# An antibody Fv against the PhiH1 repressor

The binder covers a surface of the PhiH1 repressor made of two short strands, the turn between them, and neighbouring helices and loops. The structures and binding changes described here come from computation, and none has been observed in an experiment.

Target sequence: MRLSGSWQSVWDDRILEWMRENEGTGTPKEVHDSGLVRVSRTQVGRRMKKLAENGLLTHVGNGAYVITDEGKAYLDEEYDAEEGVYINGSGPTEPSTSADAETNDV

Starting Fv: VH: QVQLVQSGAEVRKPGASVTVSCKTSGYTFTESLIVWVRQAPGQGLEWMGVINLDKGYSYFAQKFKGRVTLTRDTSTSTVFMELSSLRSDDTAIYYCARDLRIKESGSFTEALDFWGQGTLVTVSS VL: DIVMTQSPLSLPVTPGEAASISCRSSQSLVNDDGLNVLDWYLQKPGQSPQLLIYLASNRYTGVPHRFSGSGSGTEFTLKISRVEAEDVGVYYCMQSFSGGTFGQGTKVEIK

A model of the two together, with the target as the first chain:
């Protein structure tokens, strides 16, 4: 079961699924024209903006969005959209320039 | 002053790939988008795609998905457009253009205020 | 993709005459902020395109006041109050509401 946020609507998962299947990119027009959601293009745009505000999408420009690693993880039940955190070791491996292991902090 | 300077003309055979570079100067590289536009001989302008230079995300017109790749090198303030599986109807002048951007929280103004000089790519057998 | 349709495609004018170019989109270009995401460009012979008007009606810096843009939703107009010889070229509208699309272009020339 996906861990959805209280801020989500029922259409958000369909939007994210379409985005992932469309090479990770899309506009509200493209999502609306797909026929996967039964709300106006304007409302699709508002949902995609809300998804971006919550880190599951990110805006490119020209009305276009990209699904983030967090958005993909949410769909795969690896990210908690309410708490905004990965579930137990699911997070991406970030490149590190930090010497954290060398600091001897414990 | 803002400048976009593109690499020189290219000749390719069908089936090859080409890369056109666009070096920017006179502004903070990561604060803009770069749009790529082409123009076949005697034809109108055709929008190809856009790259967000902060994180490198791109979006493409449906016609070019799967054949075009946009990348950037932040250290040299340069954007690269690669077009693969070339056909004779890809013969065109290729432009990069800076997308004018309002520097406010998520505010969005999409206008191509500075253009490169264009790069002719010729695809012939 | 959003289809952009310009008319006329060819516009011969006498110097000093007014010119009007229309641009029609297949759907509304009004974004959530109420802005019309449509621009106008001029490509003079042998040159790269140059921005004239952004967000339907805003004149870009340095663009002469004889150029004006108007319209909303799906219908947009570029007007040149008194055409000069330097205004010769091809005029394009472009939407950036969803990706990008140029109109076919309107060639303005002196007759």
């Amino acid at each position: 079961m996906r861990l959805s946020g209280s801020w989500q609507s029922v259409w958000d998962d369909r939007i994210l699924e379409w985005m992932r299947e469309n090479e990770g990119t899309g506009t509200p027009k493209e999502v609306h024209d797909s026929g996967l959601v039964r709300v106006s293009r304007t409302q699709v745009g508002r949902r995609m903006k809300k998804l971006a505000e919550n880190g599951l999408l990110t805006h490119v420009g020209n009305g276009a969005y990209v699904i983030t690693d967090e958005g993909k993880a949410y769909l795969d039940e690896e990210y908690d959209a309410e708490e905004g955190v990965y579930i137990n070791g699911s997070g991406p491996t970030e490149p590190s320039t930090s010497a954290d292991a060398e600091t001897n902090d414990v | 002053q803002v400048q976009l300077v593109q690499s020189g003309a290219e000749v390719r055979k069908p089936g090859a790939s080409v890369t056109v570079s666009c070096k920017t100067s006179g502004y903070t590289f990561t604060e803009s988008l770069i749009v790529w536009v082409r123009q076949a001989p005697g034809q109108g302008l055709e929008w190809m795609g856009v790259i967000n230079l902060d994180k490198g995300y791109s979006y493409f017109a449906q016609k070019f998905k799967g054949r075009v790749t946009l990348t950037r090198d932040t250290s040299t303030s340069t954007v690269f457009m690669e077009l693969s599986s070339l056909r004779s109807d890809d013969t065109a002048i290729y432009y990069c253009a800076r997308d004018l951007r309002i520097k406010e929280s998520g505010s969005f103004t999409e206008a191509l205020d500075f253009w490169g000089q264009g790069t002719l790519v010729t695809v012939s057998s | 993709d959003i289809v952009m349709t310009q008319s006329p495609l060819s516009l011969p004018v006498t110097p000093g005459e007014a010119a009007s170019i229309s641009c029609r989109s297949s759907q509304s270009l009004v974004n959530d902020d109420g802005l019309n995401v449509l621009d106008w460009y001029l490509q003079k012979p042998g040159q790269s395109p140059q921005l004239l008007i952004y967000l339907a009606s805003n004149r870009y810096t340095g663009v002469p006041h004889r150029f004006s843009g108007s319209g909303s939703g799906t219908e947009f107009t570029l007007k040149i109050s008194r055409v000069e010889a330097e205004d010769v070229g091809v005029y394009y509208c472009m939407q950036s509401f969803s990706g990008g699309t140029f109109g076919q272009g309107t060639k303005v020339e002196i007759k």

HC and LC denote the binder's heavy and light chains, numbered sequentially along each chain rather than by an antibody scheme. At the start, HC CDR-H2 lies against target strand residues T58, V60 and V66, and LC CDR-L3 meets target T27, K29, R41 and the turn residue N62. Each step modifies the reference, the best design so far.

## 1. LC G99N

LC G99, in CDR-L3, hydrogen-bonds through its backbone to target N62, including a backbone-to-backbone bond. Carrying G99N, the binder is predicted to bind far worse than the reference.

No reliable binding arrangement emerges, so the new contacts cannot be read. Glycine probably allows a close approach or a backbone shape that asparagine cannot match. G99 stays.

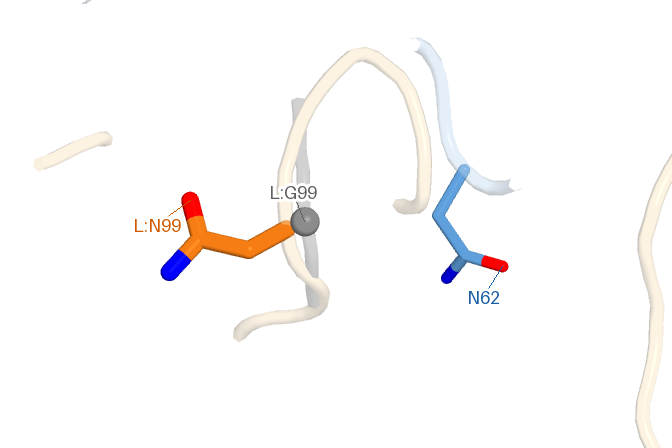
LC G99N laid onto the earlier design's pose near target N62, with the old side chain gray, the new one orange and target residues blue. The close-ups each come from a single predicted structure, whose polar contacts are dashed; the text follows the consensus of the predictions, so the two can differ.

## 2. HC D99N

HC D99, in CDR-H3, only grazes target N62. With D99N included, the binder is expected to outbind the reference.

The asparagine has no lasting contact with the target, so contacts do not explain the gain. Removing a charge at a possibly sheltered position may help. D99N enters the reference.

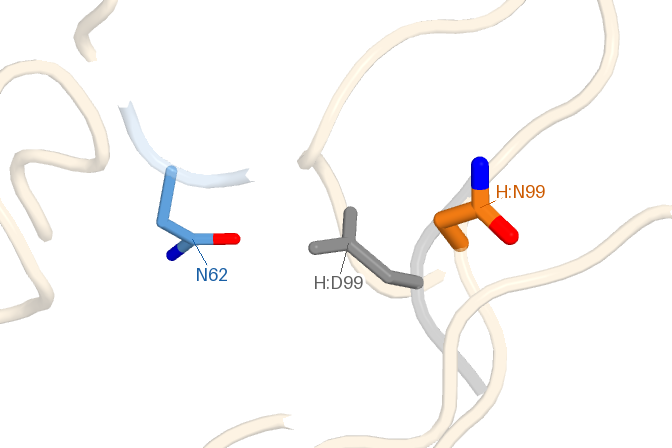
HC D99N beside target N62.

## 3. LC D33W

LC D33, in CDR-L1, makes no persistent target contact. The computed outcome for D33W is a binder roughly on par with the reference.

The tryptophan rests against target K49 and H59, and LC D32 now meets target G45. There is room for a large ring, but covering this polar patch apparently earns little. The change is dropped.

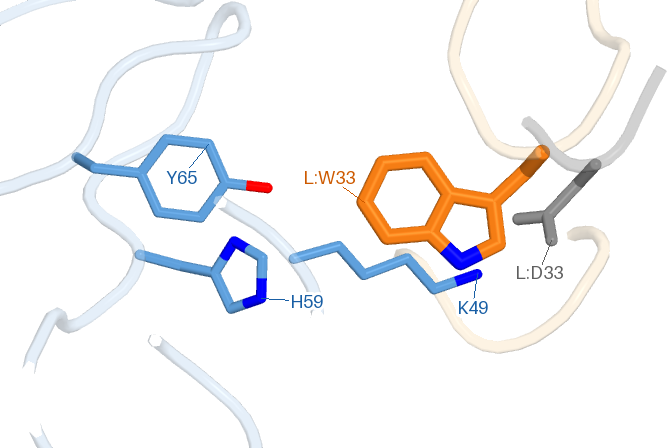
LC D33W with target K49, H59 and Y65.

## 4. HC E110D

HC E110, in CDR-H3, lies against target N62 and hydrogen-bonds to its backbone. The predicted binding call for E110D is essentially no change.

Aspartate keeps both interactions, suggesting that either length of acidic side chain can reach the turn. The reference retains E110.

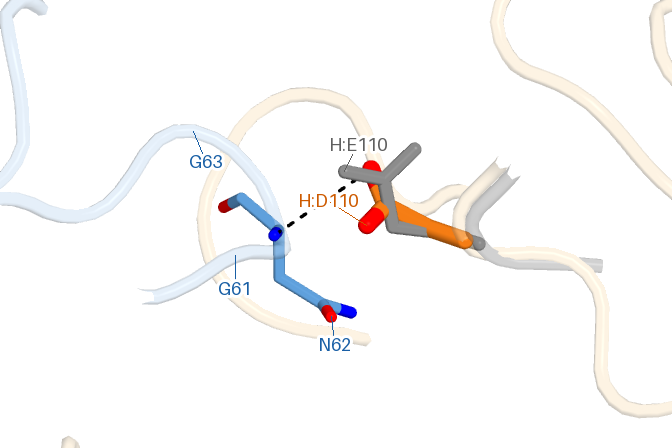
HC E110D with target G61, N62 and G63.

## 5. LC D32E

LC D32, in CDR-L1, skims target helix residues G45, R46 and K49. The binder bearing D32E is modelled as sticking to the target better than the reference.

Glutamate settles against target G45 and R46. Nearby, LC D33 gains a salt bridge to target K49, and the LC S28 backbone hydrogen-bonds to target R41. HC E110 picks up target G61, while HC N52 loses its bond to the target V60 backbone. The extra methylene plausibly helps seat the acidic loop against this basic helix. D32E is carried forward.

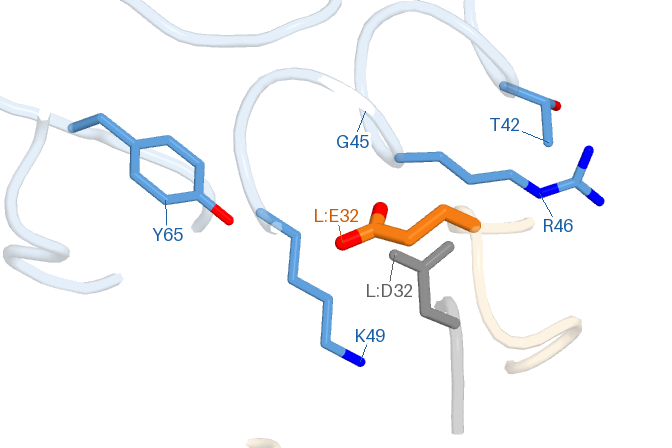
LC D32E with target T42, G45, R46, K49 and Y65.

## 6. HC S58T

HC S58, in CDR-H2, has only marginal contact with target T25 and V60. S58T leaves the predicted affinity about where it was.

Threonine is equally peripheral, so its added methyl seems to find nothing useful to cover. S58 stays.

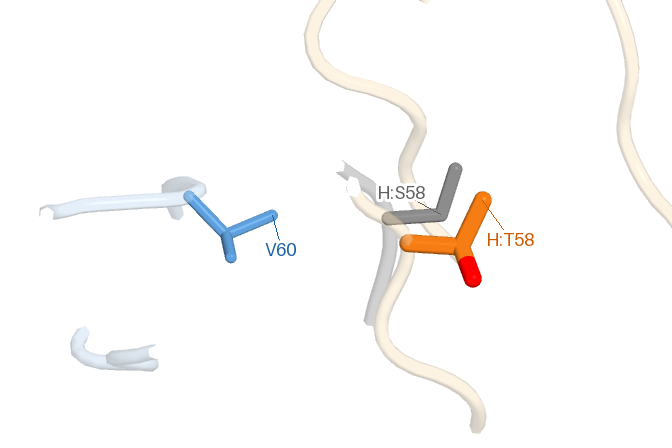
HC S58T near target V60.

## 7. HC N99S

HC N99, introduced in step 2, has no settled contact with the target. Carrying N99S, the binder is predicted to bind much like the reference.

Serine also stays clear of the target, and HC N52 regains its bond to the target V60 backbone. That both neutral residues serve supports the inference that step 2 helps by removing a charge. N99 is retained.

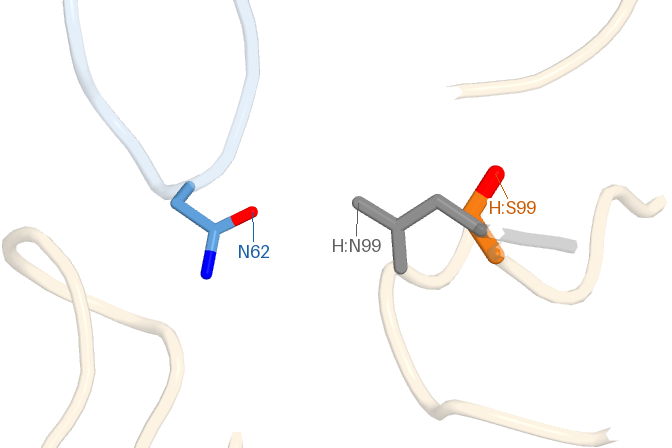
HC N99S near target N62.

## 8. LC S28N

LC S28, in CDR-L1, hydrogen-bonds to target R41 through its backbone. With S28N in place, the binder is expected to track the reference closely.

The bond survives, though HC E110 loses contact with target G61. A main-chain interaction probably depends little on the side chain attached. The change is set aside.

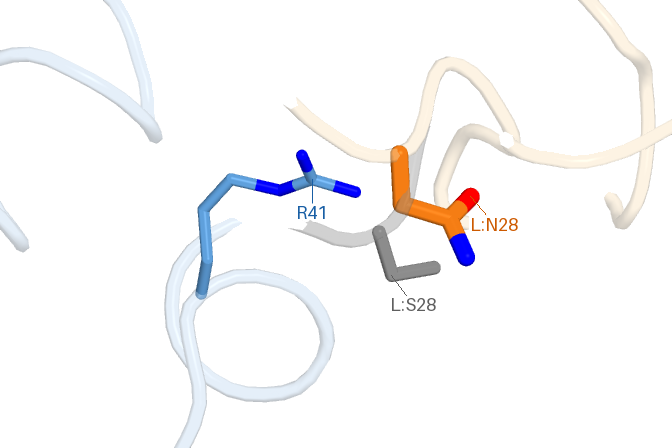
LC S28N with target R41.

## 9. LC E32D/S96M/S98D

LC E32 rests on target G45 and R46. In CDR-L3, LC S96 brushes target N62 and G63, while LC S98 hydrogen-bonds to target T27 and lies against T27 and K29. The computed outcome for E32D/S96M/S98D is a binder far looser than the reference.

LC D32 holds only target R46, and LC M96 meets target N62. LC D98 keeps the serine's contacts and adds a bond to the target K29 backbone. HC K65 gains a salt bridge to target E30, but LC Q27 and S28 both lose their bonds to target R41, and HC E110 leaves target G61.

Undoing step 5 and loosening the hold on target R41 may contribute, but the three changes cannot be separated. None is kept.

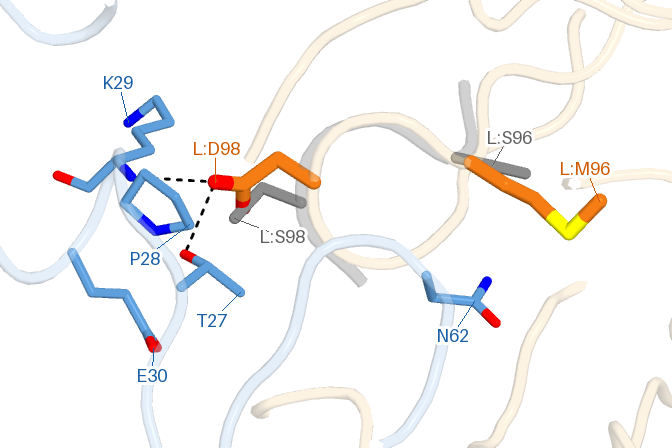
LC S96M/S98D with target T27, P28, K29, E30 and N62.

## 10. HC Y57F

HC Y57, in CDR-H2, lies across target strand residues T58 and V66. For Y57F, the predicted binding call is no real change.

Phenylalanine covers the same residues, while HC E110 loses target G61. The ring appears to supply the packing, with the hydroxyl dispensable. The reference keeps Y57.

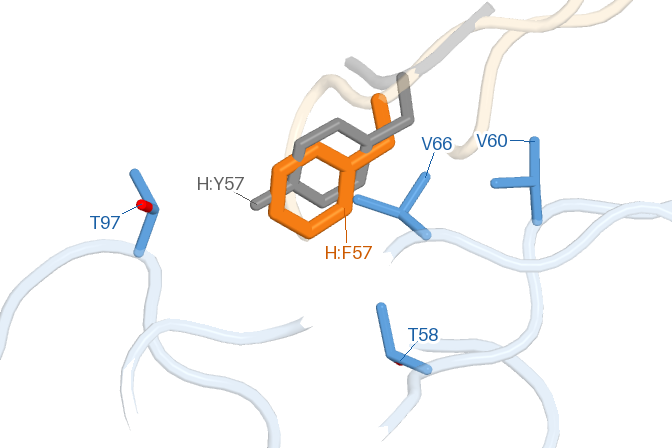
HC Y57F with target T58, V60, V66 and T97.

## 11. HC Y57F with LC F97Y/G100N

HC Y57 covers target T58 and V66. In CDR-L3, LC F97 leans on target R41 and LC G100 just reaches target N62. The binder bearing Y57F/F97Y/G100N is modelled as sticking far worse than the reference.

The complex has no trustworthy arrangement from which to read contacts. Since Y57F alone is tolerated, suspicion falls on the CDR-L3 pair. The added hydroxyl or the lost glycine could disturb the loop, but neither is isolated. All three are dropped.

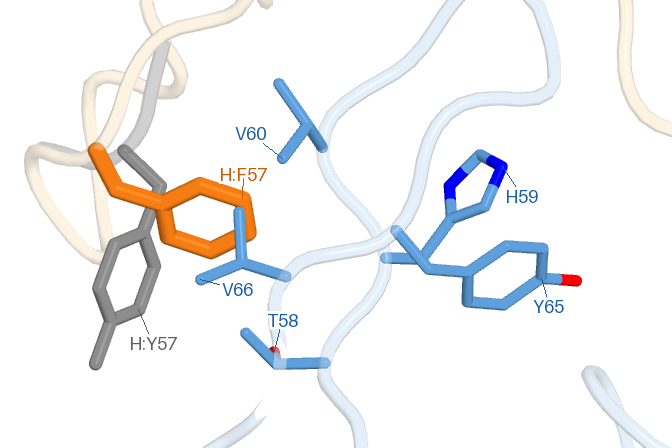
HC Y57F laid onto the earlier design's pose, with target T58, H59, V60, Y65 and V66.

## 12. HC Y57G/Y59F with LC L29V

HC Y57 sits on target T58 and V66. HC Y59, also in CDR-H2, contacts target T25, T27, E30 and A64 and hydrogen-bonds to E30. LC L29, in CDR-L1, grazes target R41. Y57G/Y59F/L29V leaves a binder predicted to be weaker than the reference.

HC G57 makes only faint contact with target V60, V66 and V106, although HC K55 now meets target T58. HC F59 loses target T25 and the bond to target E30, and LC V29 remains marginal. The missing ring and hydroxyl are both plausible costs, in unknown proportion. The reference stands.

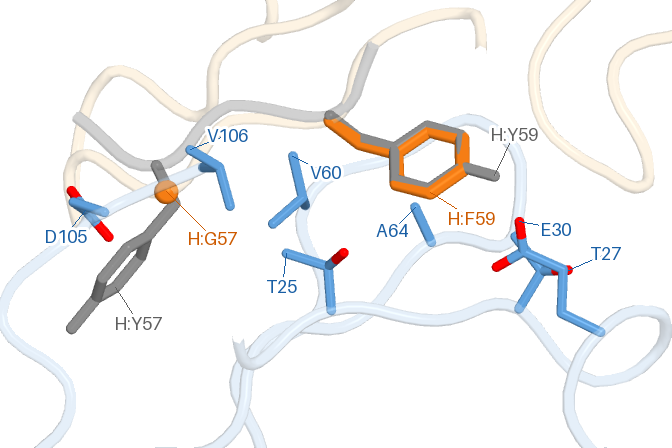
HC Y57G/Y59F with target T25, T27, E30, V60, A64, D105 and V106.

## 13. LC S28Q

LC S28 still offers its backbone to target R41. Carrying S28Q, the binder is predicted to bind about as well as the reference.

Glutamine preserves that hydrogen bond, and HC N52 recovers its bond to the target V60 backbone. As in step 8, the side chain seems to matter little. S28 stays.

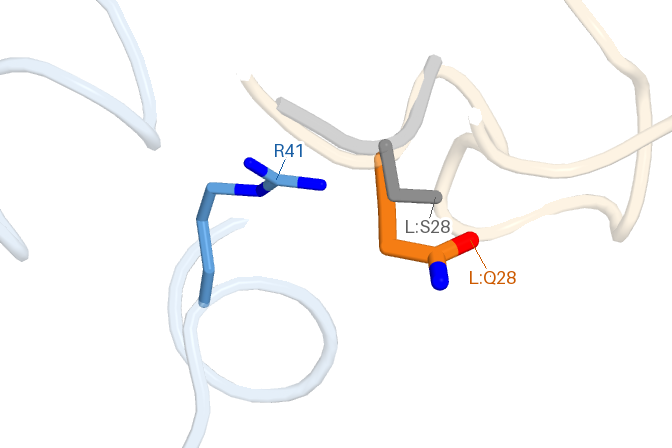
LC S28Q with target R41.

## 14. LC S98G

LC S98 hydrogen-bonds to target T27 and nestles against T27 and K29. With S98G included, the binder is expected to fall far below the reference.

Glycine only brushes target T27 and N62. The lost bond and packing probably account for the drop, perhaps along with a floppier loop. S98 is retained.

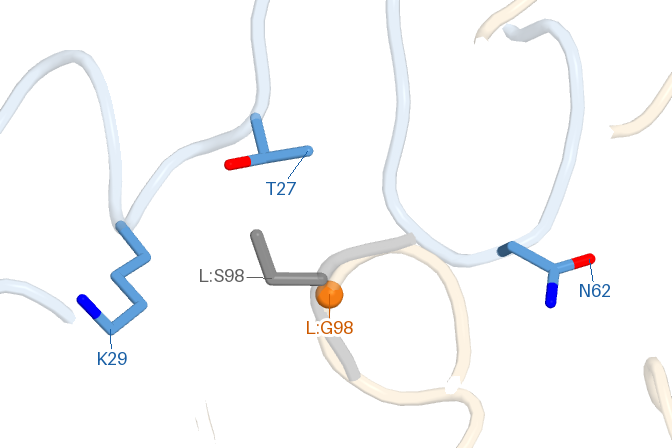
LC S98G with target T27, K29 and N62.

## 15. HC E110D with LC Q27E/D33E

HC E110 contacts target G61 and bonds to the target N62 backbone. In CDR-L1, LC Q27 rests on target K29 and hydrogen-bonds to target R41, while LC D33 forms a salt bridge with target K49. The computed outcome for E110D/Q27E/D33E is a binder tighter than the reference.

LC E27 forms salt bridges with target K29 and R41, despite sitting near the like-charged target D33. LC E33 keeps the bridge to target K49, and HC D110 keeps its backbone bond while resting on target N62. HC N52 again bonds to the target V60 backbone, and LC S96 gains a hydrogen bond to target N62.

The new charge pairing is an attractive explanation, especially as E110D alone makes little difference in step 4, but Q27E is never tested by itself. All three changes are kept.

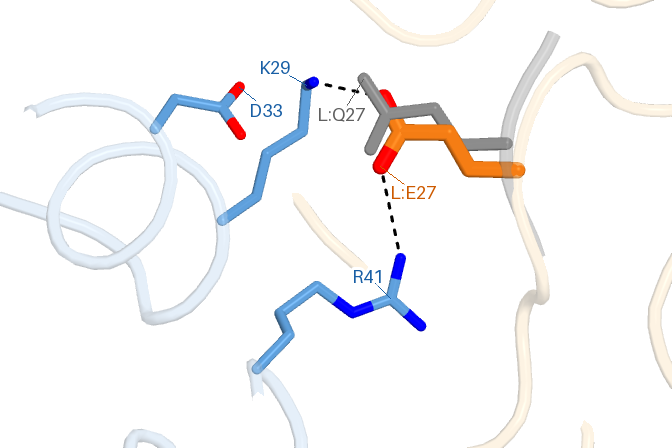
LC Q27E with target K29, D33 and R41.

## What this target wants from a binder

The best design carries HC D99N/E110D and LC Q27E/D32E/D33E. It is predicted to bind far better than the starting Fv, with a confidently modelled interface.

Best design: VH: QVQLVQSGAEVRKPGASVTVSCKTSGYTFTESLIVWVRQAPGQGLEWMGVINLDKGYSYFAQKFKGRVTLTRDTSTSTVFMELSSLRSDDTAIYYCARNLRIKESGSFTDALDFWGQGTLVTVSS VL: DIVMTQSPLSLPVTPGEAASISCRSSESLVNEEGLNVLDWYLQKPGQSPQLLIYLASNRYTGVPHRFSGSGSGTEFTLKISRVEAEDVGVYYCMQSFSGGTFGQGTKVEIK

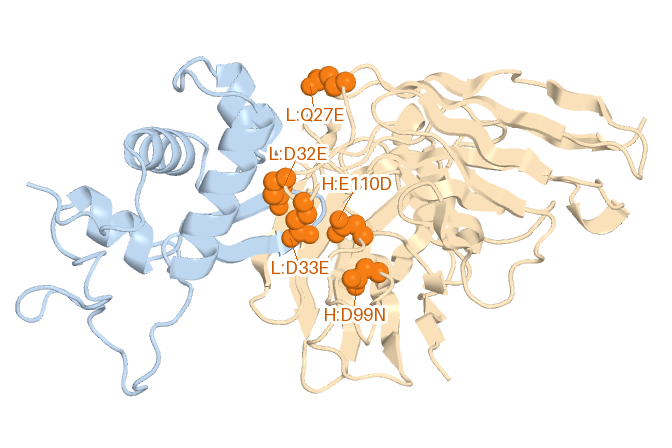
The whole final complex, with the target pale blue, the binder pale orange and side chains that differ from the start as orange spheres.

The predictions favor an acidic CDR-L1 facing the target's basic helices: LC E27 with target K29 and R41, LC E32 against target G45 and R46, and LC E33 with target K49. Of these glutamates, only E32 shows a benefit in isolation.

They also favor a compact CDR-L3, with glycine at LC 99 for backbone bonds to target N62 and serine at LC 98 for target T27. LC F97 packs against target R41, while HC W47 and either acid at HC 110 meet target N62. HC 99 does better with neutral asparagine or serine than with aspartate.

On the target strands, HC N52 bonds to the V60 backbone, and either tyrosine or phenylalanine at HC 57 covers T58 and V66. Tyrosine at HC 59 supplies a hydroxyl for target E30. LC 28 and HC 58 tolerate the polar replacements tried.

The clearest changes to avoid are LC G99N and LC S98G. The combinations that rework CDR-L3, or strip the ring and hydroxyl from the CDR-H2 tyrosines, also lose predicted affinity, though their individual changes remain unresolved.